Tuning a minibinder for an ECF sigma factor

A phenylalanine sits among leucines on a helix of the target, an ECF-subfamily RNA polymerase sigma-70 factor from Alteromonadaceae. A 72-residue binder meets this region and the target's C-terminal strand. All structures and outcomes here are computed, and real binding may differ.

Target: MTRYSHSGDQALLVKLYDACGDDLYHFLLTLSDSSLAKDICQKTWLKVMEKRHMYQDSGLFKAWLFTLARNLLMDEYRAVQRLSLIVNVHELSGEALDMSGSILGVFDKALMSLPFVQREAFCLQQEGFSLKEIAQITHCEHETIKSRLRYAKATLQVLLKDIAGDVYV

Starting binder: MRVLEYKDVAVEKLPGGWALVAEAYVEDDNGNRFPAEVIFPAKDEAEAERYYRYMLLIFFTPEEVARIEAKR

The predicted pose of the binder on its target:
Amino acid sequence: MTRYSHSGDQALLVKLYDACGDDLYHFLLTLSDSSLAKDICQKTWLKVMEKRHMYQDSGLFKAWLFTLARNLLMDEYRAVQRLSLIVNVHELSGEALDMSGSILGVFDKALMSLPFVQREAFCLQQEGFSLKEIAQITHCEHETIKSRLRYAKATLQVLLKDIAGDVYV
Amino acid sequence: MRVLEYKDVAVEKLPGGWALVAEAYVEDDNGNRFPAEVIFPAKDEAEAERYYRYMLLIFFTPEEVARIEAKR
């Protein structure tokens, strides 16, 4: 009988991971590289496991998850920037999004060409977050997010205007 | 060949796998313009759904998005 509630908690965490894990990884990958995205994913899910009792009642799990991950990513970038200033090292990098082998890879190349703040806002909107949620996740004003999304859309429309898929009449 | 305008987009499982299938108005190298289907193959359903959402955000107004999603 007490085992049921403990087993229920574990099953819920697996379902949340299955529902959101790939989306979170791809979001982090668009803002960084494979090495950092994997590291931040691990740290984020460890934090979720530590706090699992608290979020079960929220109904806003995805936004909370992405806020945790985004904050961890920004902390990492601040740490790297401090190191770069001290020792003049190259910025950290790893494998970017897989841009080989498909027409959809050109979408990824266009995303990576956006300034970081525009790419962040656009990818959060693609994940289904509202302007209000994006503003909360990024700690920015609504009007700032609206502007970033407008510029992102305009740039992507230009970059992707001549992309051809397979055409059937 | 280039796309002048996307009119619609859907995620479909075709015989060759998952894909985005878009209705578009296109122009060929001779300047002829006509409606066509444009197909973007995807690795799996998750990739198709991701790029479906990208296309909605990039190429469609919020009003058009509402109509497209109402059909799902």

Each variant mutates the parent sequence, the best binder so far, and replaces it only if predicted to bind better.

1. Q: Binder helix residue R53 packs against target Q126. Does R53->K make the binder less sticky in the model? A: No, it is predicted to be about equally sticky. Lysine also rests on Q126, so either long, positive side chain seems adequate.

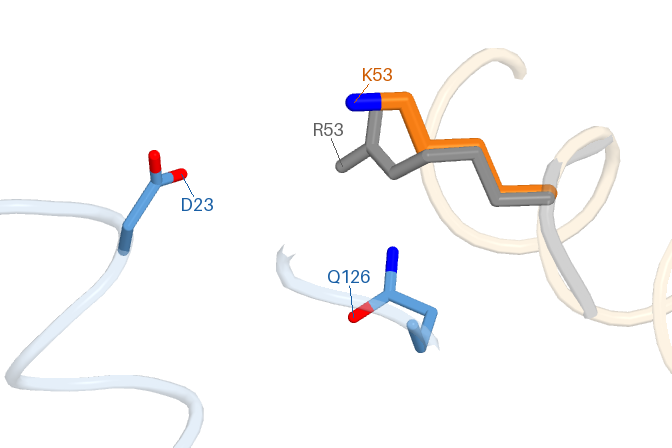
R53->K near target D23 and Q126, with the old side chain gray, the new one orange and target residues blue. Here and below, any dashes link polar atoms that lie close in one sampled model; the description keeps to bonds found in a majority of the models.

2. Q: L20, on the binder's second strand, grazes target L104. Can L20->F out-bind the parent sequence? A: No, a tie is predicted. The ring reaches target L104 and F107, but binder F40 loses L104, perhaps cancelling the gain.

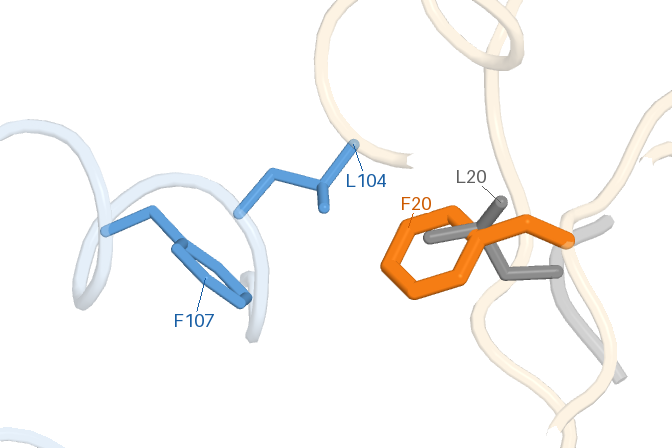
L20->F beside target L104 and F107.

3. Q: On the binder's third strand, A36 skims target V167 to V169, and P41 skims target L104 and D166. Would skipping A36->T + P41->T mean missing a better binder? A: No, predicted binding declines. T36 packs on target V167 and hydrogen-bonds to the target Y168 backbone, while T41 stays peripheral. Binder F40 and Y51 lose packing on the target helix, a possible cost attributable to neither mutation alone.

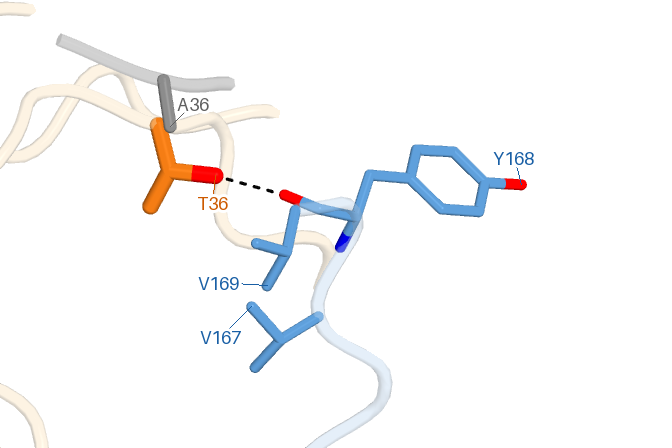
A36->T beside target V167, Y168 and V169.

4. Q: Y6, on the binder's first strand, brushes target I163. Does predicted binding rise after Y6->V? A: No, it falls. Valine makes no lasting contact, and binder F40 leaves target G165. The larger ring may support this edge of the interface.

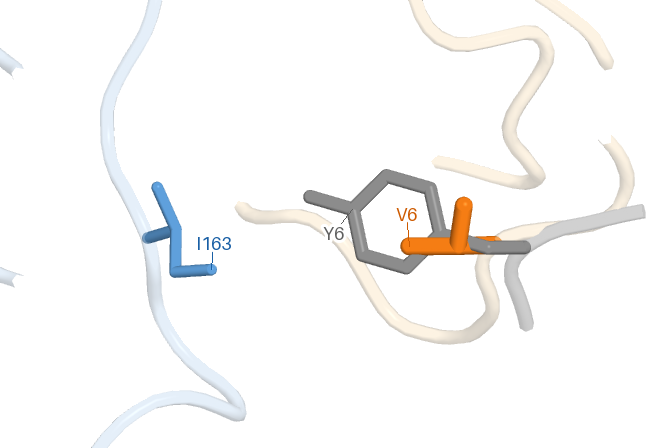
Y6->V near target I163.

5. Q: Binder strand residue V38 lies against target G165 and V167. What would V38->L do to binding? A: It would probably weaken it. Leucine keeps V167 but trades G165 for target A164. Compact, beta-branched valine may suit the paired strands better.

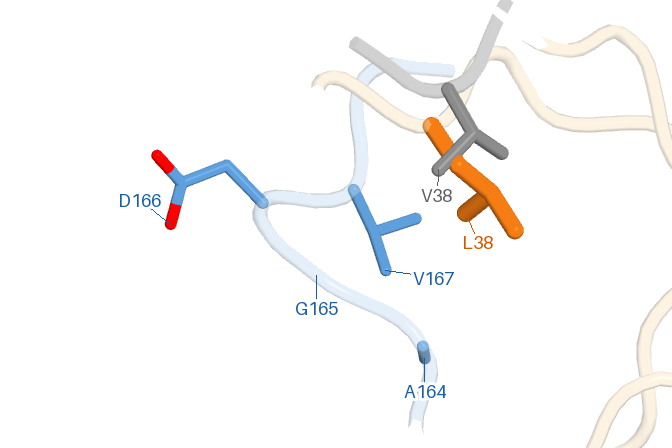
V38->L beside target A164 to V167.

6. Q: R33, on the binder's third strand, has no stable target contact. Is it correct that R33->Q outperforms the parent sequence? A: Incorrect; predicted binding is on par. Glutamine also stays clear of the target, so the charge seems dispensable.

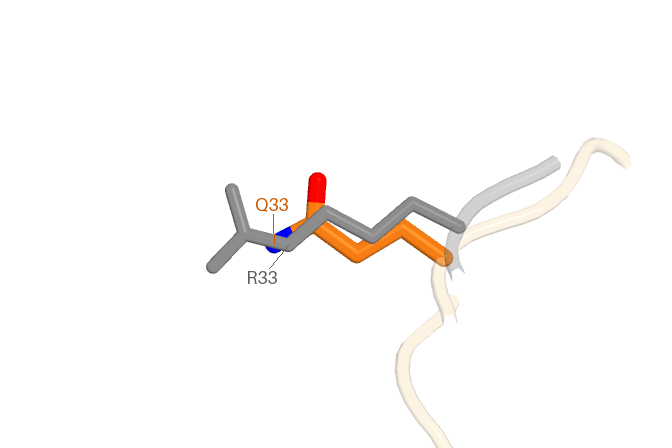
R33->Q, with no target residue close enough to draw.

7. Q: Binder loop residue A42 grazes target L104, and R53 rests on target Q126. Does A42->I + R53->Y reduce stickiness? A: No, the prediction is about level. I42 only brushes target I103, and Y53 only brushes Q126. New binder contacts with target I163 and A164 may offset packing lost at target L104 and D108.

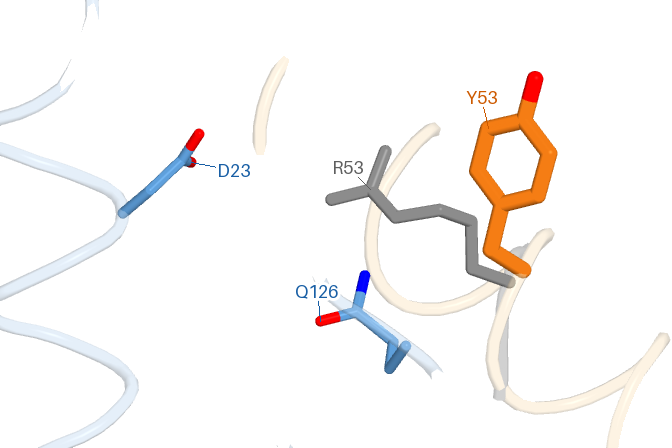
R53->Y near target D23 and Q126.

8. Q: F34, on the binder's third strand, covers target V169. Can F34->R out-bind the parent sequence? A: No, it is predicted to fall short. Arginine hardly meets the valine, which likely prefers a nonpolar partner.

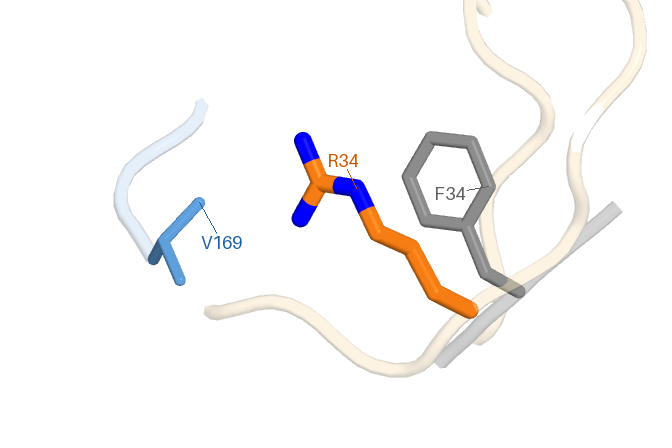
F34->R beside target V169.

9. Q: The binder's terminal M1 packs on target V167, while strand residue I39 pairs backbones with target D166 and leans on target Y168. Would omitting M1->L + I39->R overlook a better binder? A: No, predicted binding is about the same. These contacts all persist, plausibly because leucine stays nonpolar, arginine's long stem can lie against a ring, and backbone bonds need no particular side chain.

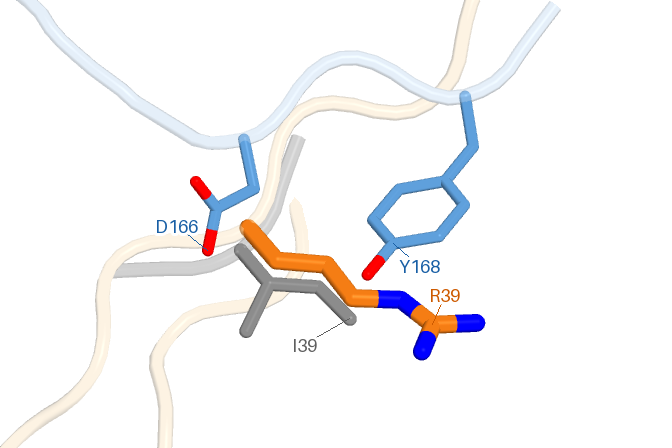
I39->R beside target D166 and Y168.

10. Q: Binder A42 skims target L104, and helix residue E47 packs against it. Does predicted binding rise after A42->R + E47->Y? A: No, it falls. R42 only grazes target L104 and F107, and Y47 has no lasting contact, although binder R50 gains a salt bridge to target D23. Losing the glutamate may matter, but this pair cannot establish that.

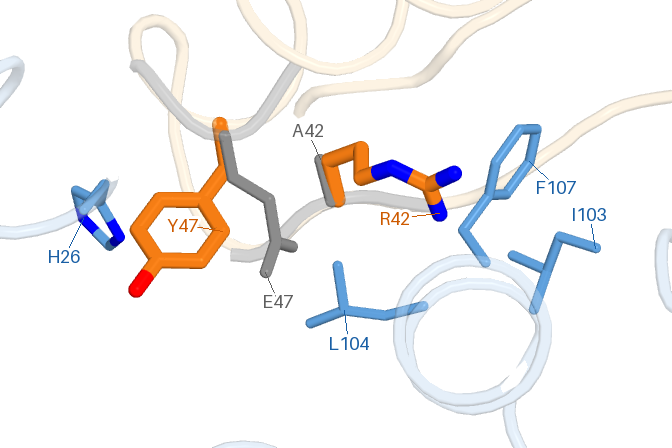
A42->R + E47->Y near target H26, I103, L104 and F107.

11. Q: V9, on the binder's first strand, makes no consistent target contact. What would V9->A do to binding? A: It would likely improve it, and this becomes the parent sequence. Alanine makes no contact either, but binder V3 and L4 engage target K161, and binder Y6 hydrogen-bonds to the target L160 backbone. Some packing on target I103 and L104 is lost. The smaller side chain may let the strand settle differently.

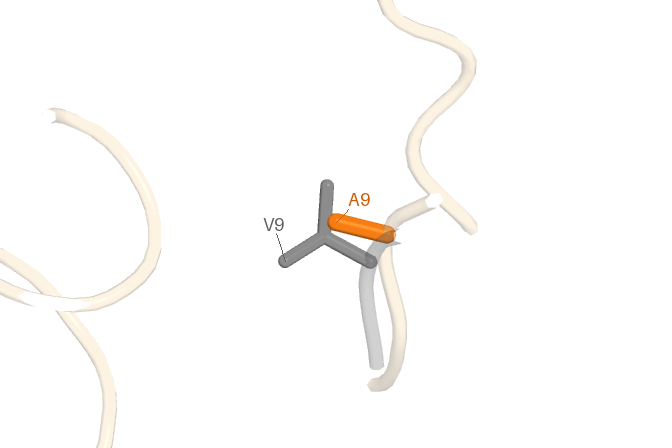
V9->A, with no target residue close enough to draw.

12. Q: Binder helix residue F59 nestles against target Q157, L160 and K161. Is it correct that F59->H outperforms the parent sequence? A: Incorrect; predicted binding is far worse. Histidine only skims Q157 and L160, and binder V3 and Y6 lose contacts nearby. A smaller, polar ring probably fills this spot poorly.

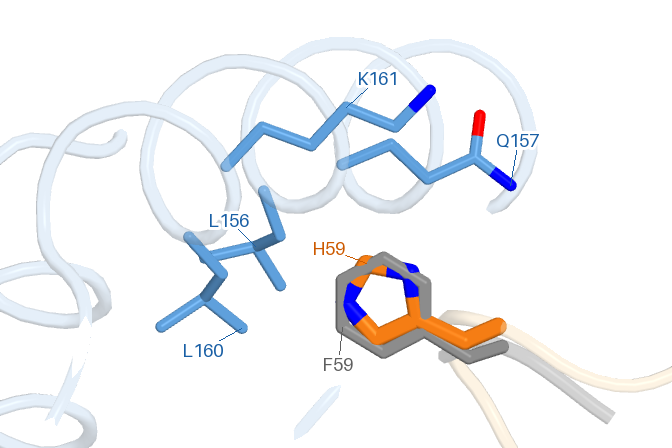
F59->H among target L156, Q157, L160 and K161.

13. Q: Binder V3 pairs backbones with target K161 and packs on it and target I163, while F59 meets target Q157, L160 and K161. Does V3->A + F59->L reduce stickiness? A: Yes, the predicted loss is large. A3 merely brushes target D162, and L59 grazes L160 and I163. Together with the histidine result, this suggests position 59 needs a large nonpolar ring, though V3->A may share the blame.

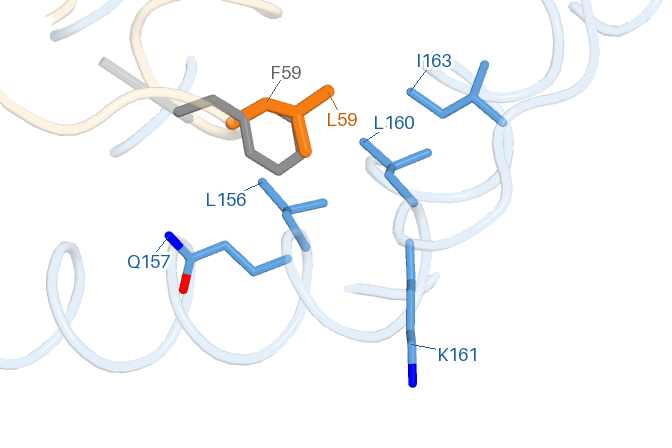
F59->L among target L156, Q157, L160, K161 and I163.

14. Q: On the binder helix, L57 contacts target F122, Q125, Q126 and K153, while I58 contacts target F122, L156 and Q157. Can L57->F + I58->L out-bind the parent sequence? A: No, they tie in the prediction. F57 gives up Q126, and L58 exchanges F122 for K153 while keeping a backbone hydrogen bond to Q157. Similar nonpolar coverage may explain the tie.

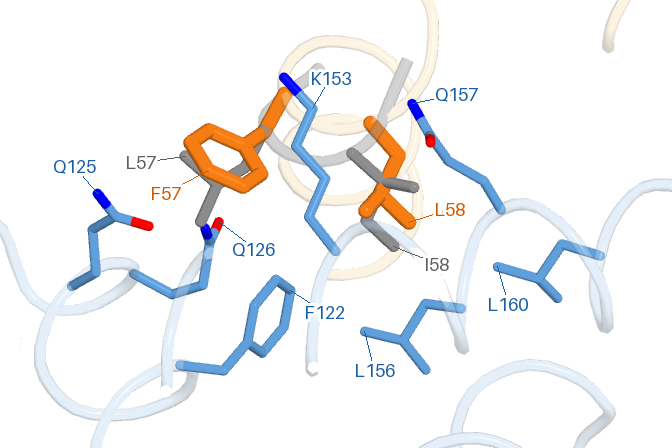
L57->F + I58->L near target F122, Q125, K153, L156 and Q157.

15. Q: Binder helix residue R50 packs on and hydrogen-bonds to target H26. Would leaving out R50->M forfeit a better binder? A: No, predicted binding declines. Methionine keeps the packing without the hydrogen bond, suggesting that arginine's polar tip matters.

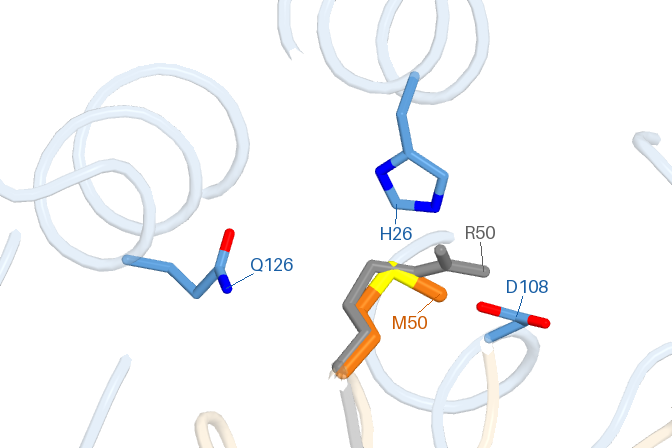
R50->M near target H26, D108 and Q126.

16. Q: Binder R53 rests on target Q126, and L57 lies against target F122, Q125, Q126 and K153. Does predicted binding rise after R53->K + L57->G? A: Yes, it rises, and both mutations join the parent sequence. K53 forms a backbone hydrogen bond to Q126, while G57 makes only faint contact. Binder M1 and V26 engage target I163, as binder L4 and Y6 lose their hydrogen bonds to the target. R53->K alone tied earlier, hinting that removing bulk at 57 lets the binder reseat, but glycine is never tested alone.

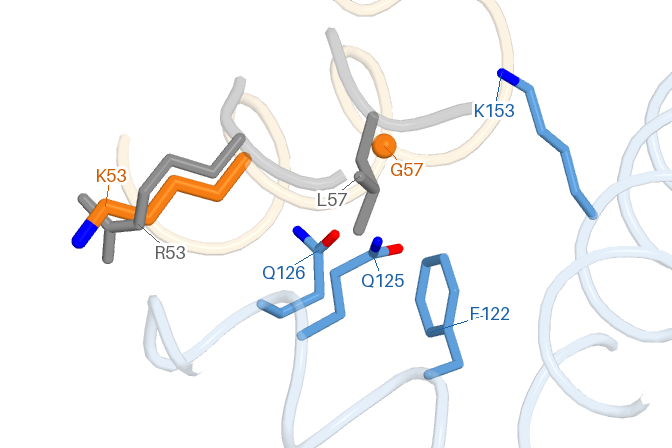
R53->K + L57->G beside target F122, Q125, Q126 and K153.

17. Q: Binder E47 now hydrogen-bonds to target S100 and packs on target L104. What would E47->T do to binding? A: It would probably weaken it. Threonine holds neither contact, the binder shifts position, and its M1 and V26 leave target I163. Like tyrosine earlier, threonine seems unable to replace glutamate's flexible reach and charged tip.

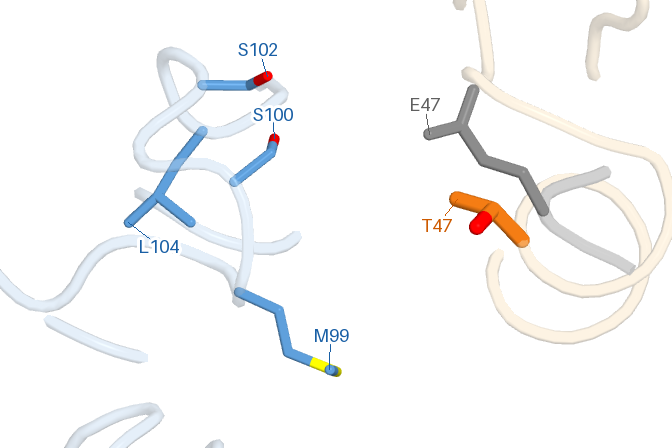
E47->T near target M99, S100, S102 and L104.

18. Q: Binder loop residue K43 has no persistent target contact. Is it correct that K43->R outperforms the parent sequence? A: Incorrect; predicted binding is on par. Arginine just brushes target S100, apparently too lightly to matter.

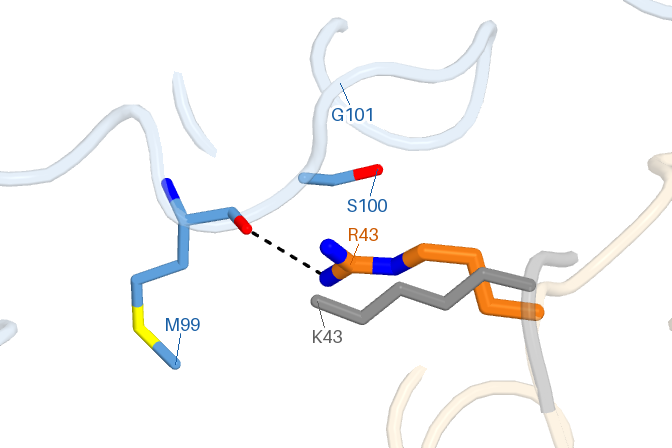
K43->R near target M99, S100 and G101.

The best design carries V9->A + R53->K + L57->G. It is predicted to bind far better than the starting binder, with a confidently modelled interface.

Final binder: MRVLEYKDAAVEKLPGGWALVAEAYVEDDNGNRFPAEVIFPAKDEAEAERYYKYMLGIFFTPEEVARIEAKR

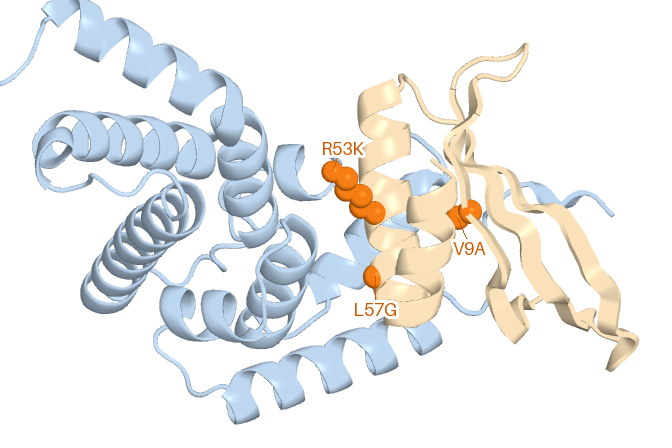
The final complex, with the target pale blue, the binder pale orange and side chains that differ from the start as orange spheres.

For this target, the predictions favor a nonpolar helix face with polar edges. Binder F59 appears especially important, supplying a large ring against target Q157 and L160. Binder F40, Y51, Y54 and I58 surround target F107, although the three aromatic residues are never varied. At the edges, the predictions favor hydrogen-bonding side chains: binder R50 near target H26, and binder E47 reaching target S100.

They also favor backbone pairing of binder E37 and I39 with target Y168 and D166, supported by a compact valine at binder position 38 and aromatic rings at 6 and 34. Alanine is preferred at binder position 9, as is glycine at 57 alongside K53, while 33 and 43 tolerate the polar swaps tried. The changes to avoid are a smaller or polar residue at 59, arginine at 34, leucine at 38, valine at 6, and loss of the polar tips at 47 and 50.